Substitutions in a minibinder against a DUF167 protein

The target is a DUF167 domain-containing protein from Candidatus Aenigmatarchaeota archaeon.

Target sequence: MKVYFMFKPCKTDAAFEIVPQGKLDRKKLIKIILDEFGGKILTDADFLTLIDIGQAKISVSKNNKIMIRGIKEEEKAREVANRIMKHFLH

Starting binder: PPLAALKRYYRKTFKTFEKAFERLEENEDEDDDDEETTTALEFAIVRAIEEFADRYRRMLAALEA

Backbone model:
Amino acid sequence: MKVYFMFKPCKTDAAFEIVPQGKLDRKKLIKIILDEFGGKILTDADFLTLIDIGQAKISVSKNNKIMIRGIKEEEKAREVANRIMKHFLH
Amino acid sequence: PPLAALKRYYRKTFKTFEKAFERLEENEDEDDDDEETTTALEFAIVRAIEEFADRYRRMLAALEA
């Protein structure tokens, strides 16, 4: 199945959200983020993992919702999301 | 001991965040789809977790030094 995602900015701050169509392997997702961007895990809990990649912070929820914070330009945030999600496309 | 107390405080506070996130998931399931409010609450919770994790990390480093 294809993975579906969308961007939507938050009203109060520059943040972008990715909602995949189906369940992703969360541990694989976290490894991919670290491989693509480097950085460190700030919090690793069952309901939420928070990763600092330097220029942005990425969170992964247990429902595979991904939030990217700290990038003001949509194009750059979309590129970050695409680099992550390409590993889940056929 | 201060380290054990700090770790207990971290776990307790994190459980509060977990409950808040579970409530957001319940709203999503009920399909009363105020997406704007749900997104704002998710953002607020993630921001609070970020600030808390940063403070915890600084306090932990100070105790271990």

All structures and outcomes here come from computation, not experiment.

Round 1 makes Glu18→Phe, Arg47→Gln and Glu50→His in the binder. Predicted affinity declines from that of the starting design, which remains the incumbent, the best so far. In that design Glu18 rests against target Phe47, Arg47 pairs with target Asp13, and Glu50 forms salt bridges with target Lys57 and Arg69. Losing these charges may matter, but the variant has no reliable pose to inspect.

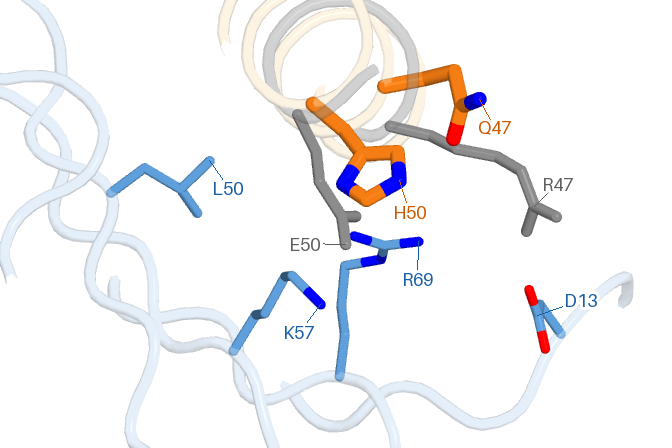
Glu50→His and Arg47→Gln are overlaid on the earlier pose, with old side chains gray, new ones orange, and target Asp13, Leu50, Lys57 and Arg69 blue. Here and below, any dashes link polar atoms that lie close in one sampled model; the text goes by what most predictions agree on, which may be fewer bonds.

Round 2 brings Glu36→Asn, Phe43→Asp and Ile49→Phe: modelled binding deteriorates versus the incumbent. Glu36 has no stable partner, Ile49 touches target Phe47 and Leu48, and Phe43 covers target Cys10, Asp13, Ala15, Met67 and Arg69. The new contacts are uncertain, though an aspartate would plausibly cover less of that patch and repel target Asp13.

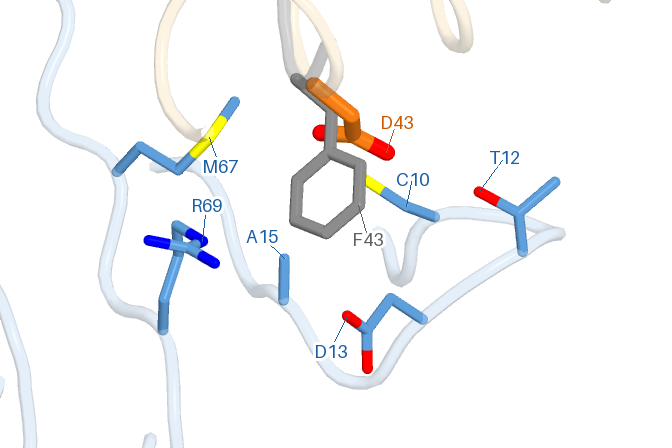
Phe43→Asp is overlaid on the earlier pose near target Cys10, Asp13, Ala15, Met67 and Arg69.

Round 3 examines Glu22→Leu, Thr39→Ser, Val46→Ile and Ala53→Ile. Predicted binding is greatly enhanced, and all four are carried forward. Binder positions 22, 39 and 53 previously only grazed the target. Now Leu22 meets target Phe47, Ile53 meets target Thr43, and Ser39 lies against target Phe5 and Phe7 while hydrogen-bonding to target Glu17. Ile46 keeps target Leu48 and trades target Met67 for Ser59 and Arg69. Fuller nonpolar packing probably helps, but no single substitution can take the credit.

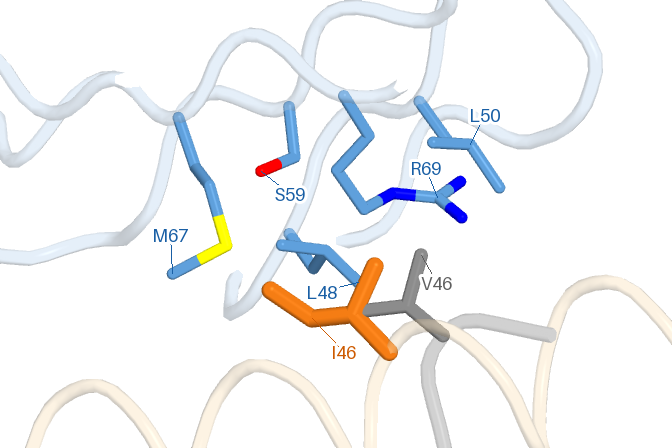
Val46→Ile is shown with target Leu48, Leu50, Ser59, Met67 and Arg69.

In round 4, Glu25→Met, Ala44→Arg and Glu50→Asp appear to improve computed binding, and the variant becomes the incumbent. Met25 gives up hydrogen bonds to target Ser61 and Asn63 and lies along the target loop at Lys62 and Asn63. Arg44 has no consistent partner here. Asp50 retains the salt bridges to target Lys57 and Arg69 and also nestles against that arginine, suggesting that the shorter acid fits well.

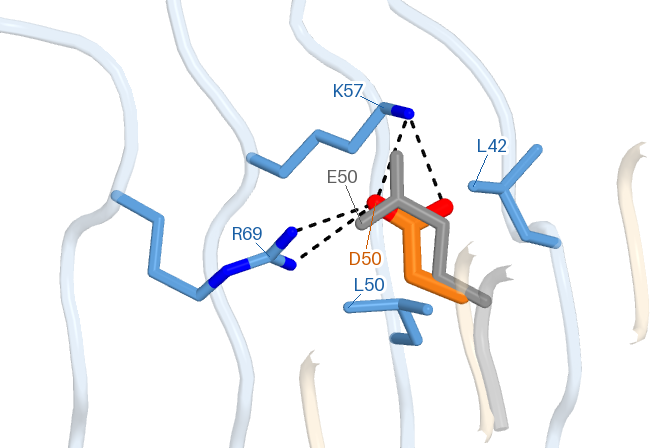
Glu50→Asp is shown with target Leu42, Leu50, Lys57 and Arg69.

The round 5 variant, Phe43→Ala, Arg47→Glu and Glu51→Arg, is predicted to leave the binder about as able to bind as before, so the incumbent stays. Ala43 keeps only target Met67 from the ring's broad footprint. Glu47 touches target Arg69 but faces target Asp13 with a like charge, and Arg51 finds no partner. Binder Ser39 and Ala40 gain contact with target Pro9, so gains and losses may cancel.

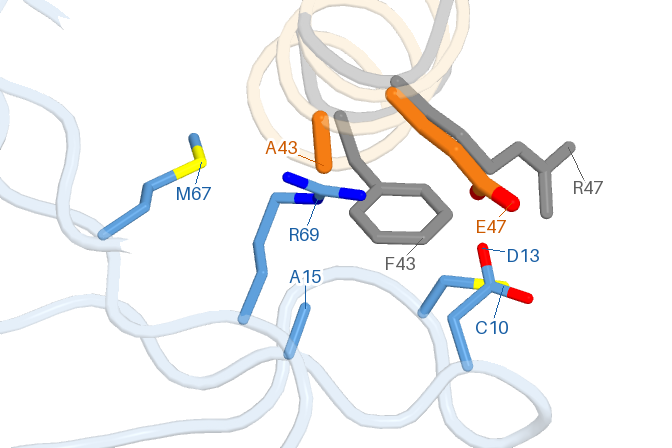
Phe43→Ala and Arg47→Glu are shown with target Asp13, Ala15, Met67 and Arg69.

For round 6, Phe14→Thr, Glu28→Phe, Glu36→Asp and Phe43→Asn, the prediction is sharply reduced affinity. The set removes the ring lying on target Thr43, Ala45 and Phe47, the ring over target Met67, and Glu28's salt bridge to target Lys65. The variant cannot be placed with confidence, but stripping aromatic packing from both binder helices is a likely cost.

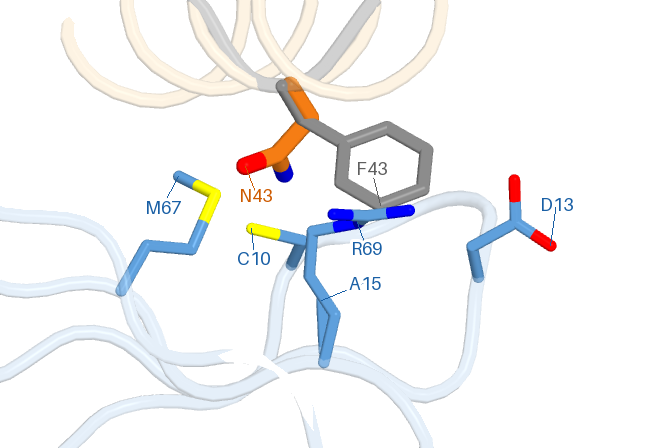
Phe43→Asn is overlaid on the earlier pose near target Asp13, Ala15, Met67 and Arg69.

Round 7 makes Thr16→Ile, Asp29→Glu and Asp34→Leu. Predicted affinity shows no real departure from the incumbent, which is retained. These positions, in the binder's first helix and connecting loop, make no lasting target contact before or after, which fits the outcome.

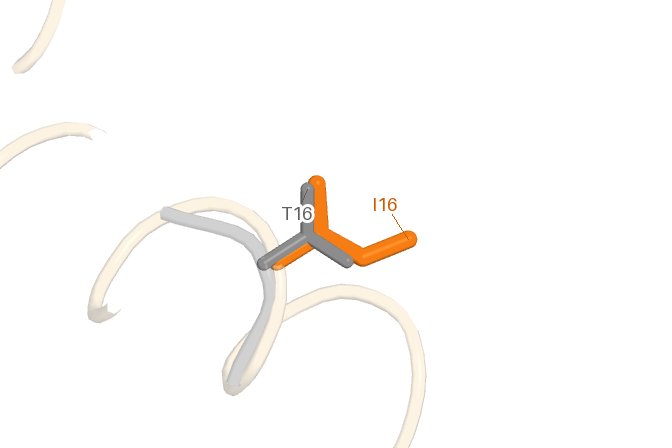
Thr16→Ile is shown with no target residue near enough to draw.

Round 8 brings Ile46→Met, Asp50→Arg and Arg57→Leu: modelled binding deteriorates severely. Along the incumbent's second helix, Ile46 contacts target Leu48 and Ser59, and Arg57 contacts target Leu42. No dependable pose emerges, but arginine at binder position 50 would be expected to turn attraction to target Lys57 and Arg69 into repulsion.

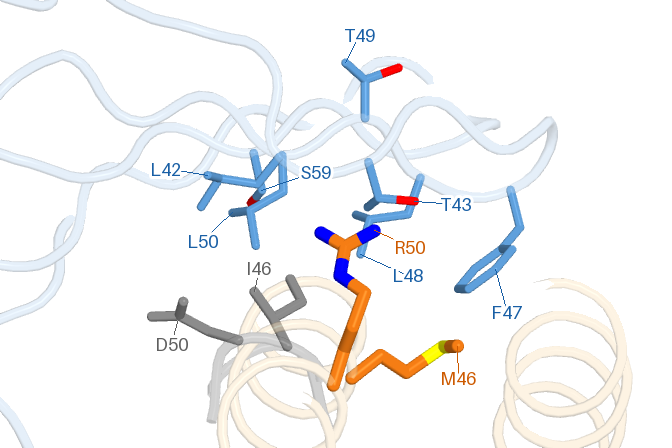
Asp50→Arg and Ile46→Met are overlaid on the earlier pose near target Leu42, Leu48, Leu50 and Ser59.

Round 9 examines Phe14→His, Glu18→Leu and Phe43→Trp. Predicted binding is greatly diminished. His14 hydrogen-bonds to target Thr43 but loses target Ala45 and Phe47, while Leu18 keeps target Phe47 and adds Thr43. Trp43 touches target Cys10 and Met67 but lets go of target Asp13, Ala15 and Arg69. A bigger ring need not cover more of a patch.

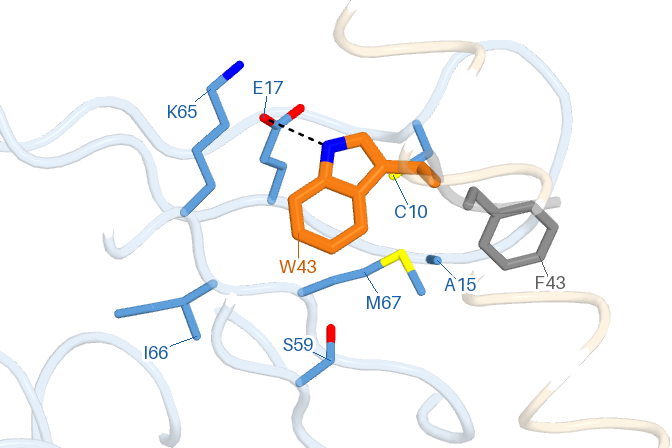
Phe43→Trp is shown with target Cys10, Ala15, Glu17, Lys65 and Met67.

In round 10, Phe14→Tyr, Arg47→Lys and Asp50→Glu appear to impair computed binding. Tyr14 preserves the ring's packing and adds a hydrogen bond to target Thr43, and Lys47 still pairs with target Asp13. Glu50 keeps its salt bridges but loses the close packing against target Arg69, reversing the change in round 4. That hints at a preference for aspartate, although such similar contacts explain little.

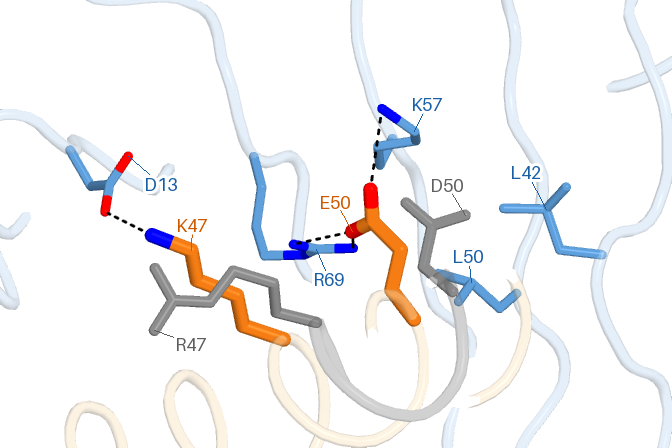
Asp50→Glu and Arg47→Lys are shown with target Asp13, Leu50, Lys57 and Arg69.

The round 11 variant, Phe14→Leu, Glu18→Leu, Ser39→Lys and Glu42→Tyr, is predicted to leave the binder far less able to bind. Leu14 merely brushes target Thr43, though Leu18 reaches target Ala45 and Phe47. Lys39 pairs with target Glu17 but brings positive charge near target Lys8. Tyr42 lies against target Lys65 without the former salt bridge. Both poorer packing and poorer charge matching may contribute.

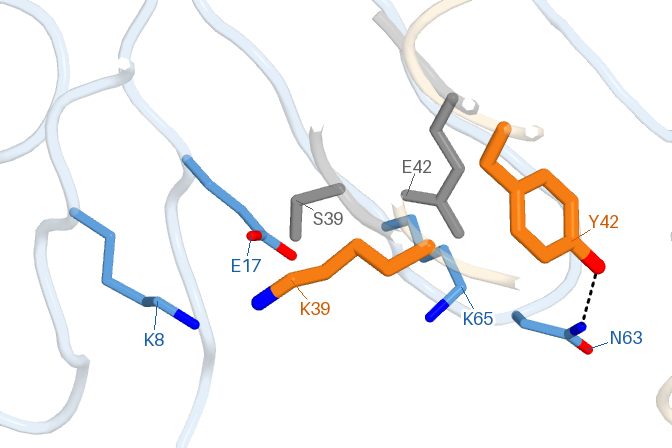
Glu42→Tyr and Ser39→Lys are shown with target Lys8, Glu17, Asn63 and Lys65.

For round 12, Thr16→Ile, Arg47→Glu and Glu51→Arg, the prediction is enhanced affinity, and all three are carried forward. Their own contacts do not explain it: Ile16 and Arg51 have no steady partners, and Glu47 replaces a salt bridge to target Asp13 with a like-charge approach. Elsewhere, binder Ser39 gains target Phe7 and Pro9, and binder Phe43 also reaches that proline. Round 5 included the same charge reversals, so losing Phe43 may have masked a benefit there.

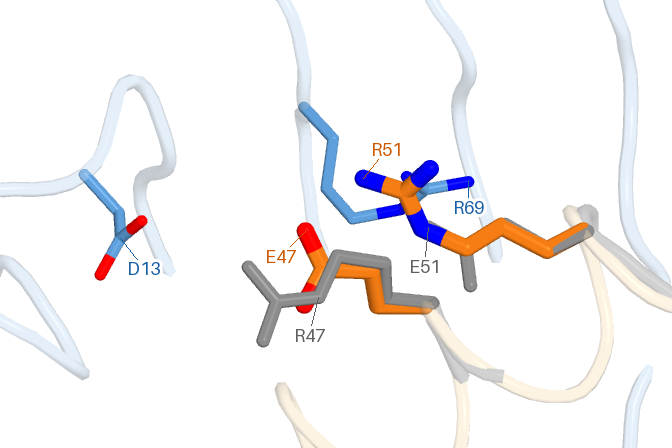
Arg47→Glu and Glu51→Arg are shown with target Asp13 and Arg69.

Round 13 makes Glu36→Asp, Glu42→Gln and Phe43→Ala. Predicted affinity declines from the new incumbent. Binder position 36 stays peripheral, but Gln42 loses the salt bridge to target Lys65 and the hydrogen bond to target Asn63. Ala43 again reaches only target Met67. The missing charge, the missing ring or both could be responsible.

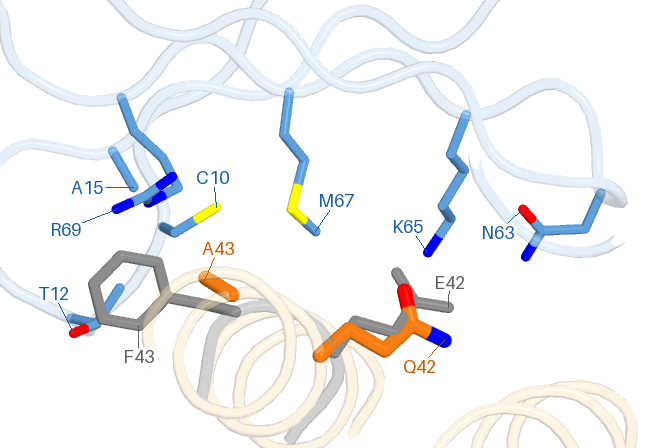
Phe43→Ala and Glu42→Gln are shown with target Cys10, Ala15, Asn63, Lys65 and Met67.

Round 14 brings Leu22→Ile, Glu28→Leu, Glu36→Gln and Asp50→His: modelled binding deteriorates steeply. Ile22 loses target Phe47, Leu28 cannot pair with target Lys65, and Gln36 remains marginal. His50 hydrogen-bonds to target Arg69 but forfeits the aspartate's salt bridges. Binder Glu47 now pairs with that arginine, apparently without making up for the losses.

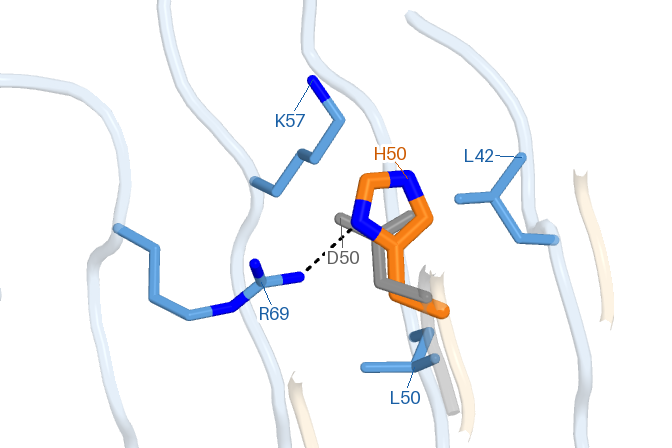
Asp50→His is shown with target Leu42, Leu50, Lys57 and Arg69.

Round 15 examines Phe43→Gln, Ile46→Asn, Asp50→Met and Ile53→Asn. Predicted binding is greatly diminished, and the variant's placement is uncertain. Amides replace the nonpolar groups covering target Met67, Leu48 and Thr43, while methionine removes the charge facing target Lys57 and Arg69. Burying unpartnered polar groups is costly, so this helix face probably no longer matches the target's strands.

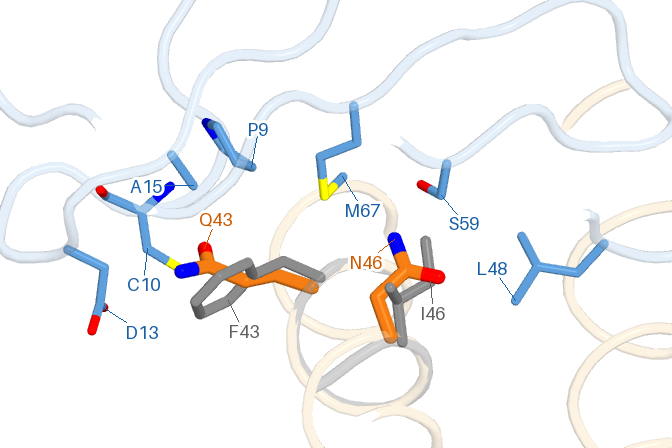
Phe43→Gln and Ile46→Asn are overlaid on the earlier pose near target Pro9, Ala15, Leu48, Ser59 and Met67.

In round 16, Phe14→His, Phe17→Ile, Phe21→Leu and Glu47→Tyr appear to impair computed binding severely. In the incumbent, Phe14 and Phe21 press against target Phe47, Phe17 skims it, and Glu47 sits near target Asp13. Dismantling the aromatic cluster is a plausible cause, though there is no trustworthy pose to confirm it.

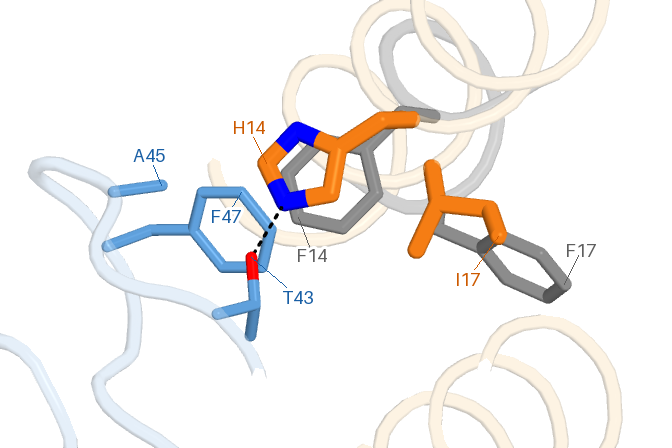
Phe14→His and Phe17→Ile are overlaid on the earlier pose near target Thr43, Ala45 and Phe47.

The round 17 variant, Glu18→Arg, Glu35→Gly and Asp50→Ser, is predicted to leave the binder much less able to bind. Arg18 keeps target Phe47 and gains a salt bridge to target Asp46. However, Gly35 loses the pairing with target Lys65 and may loosen its helix, while Ser50 only grazes target Leu50 and Lys57. As in round 14, binder Glu47 picks up target Arg69 without an evident rescue.

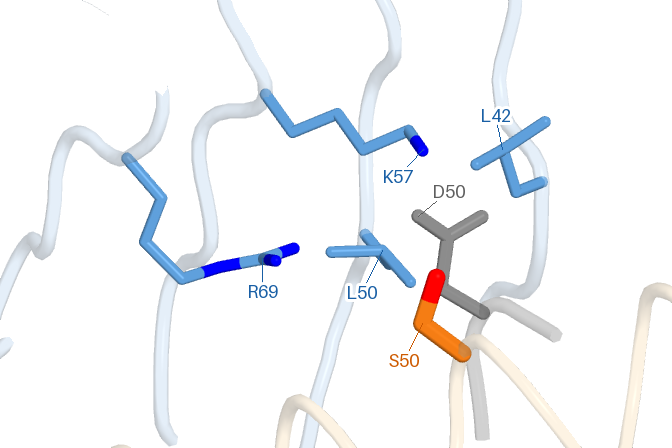
Asp50→Ser is shown with target Leu42, Leu50, Lys57 and Arg69.

The best design overall is the round 12 variant, which combines the substitutions of rounds 3, 4 and 12. It is predicted to bind far better than the start, with a confidently modelled interface.

Final binder: PPLAALKRYYRKTFKIFEKAFLRLMENEDEDDDDEETTSALEFRIIEAIDRFIDRYRRMLAALEA

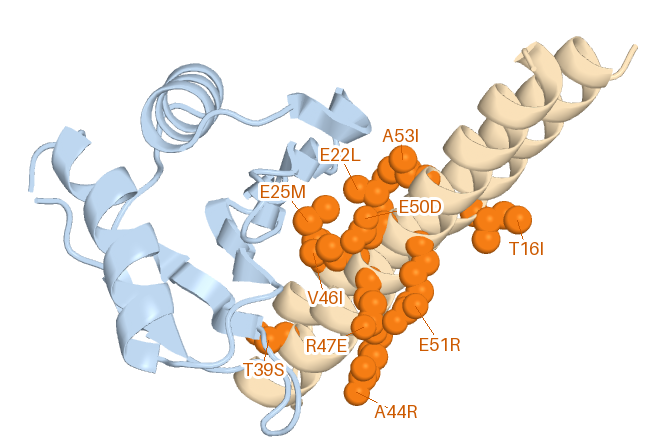
The final complex shows the target in pale blue and the binder in pale orange, with side chains that differ from the start as orange spheres.

The predictions favor a binder whose first helix surrounds target Phe47 with nonpolar side chains, notably Phe14, Phe21 and Leu22. On the second helix they favor Phe43 over the target patch around Ala15 and Met67, with Ile46, Ile49 and Ile53 against target Leu48, Phe47 and Thr43 respectively. The preferred polar residues are a short acid, Asp50, facing target Lys57 and Arg69, glutamates at 28, 35 and 42 around target Lys65, and a small hydrogen-bonding Ser39 beside target Glu17. Binder position 47 need not be positive, and in the final model Arg44 pairs with target Asp13 instead.

The predictions argue against neutralizing or reversing the charge at binder position 50, removing the acids around target Lys65, replacing binder Phe14 or Phe43, and making the packing isoleucines polar. Because every round changes several residues, these preferences are inferred from combinations and are best supported where they recur, at binder positions 14, 43 and 50.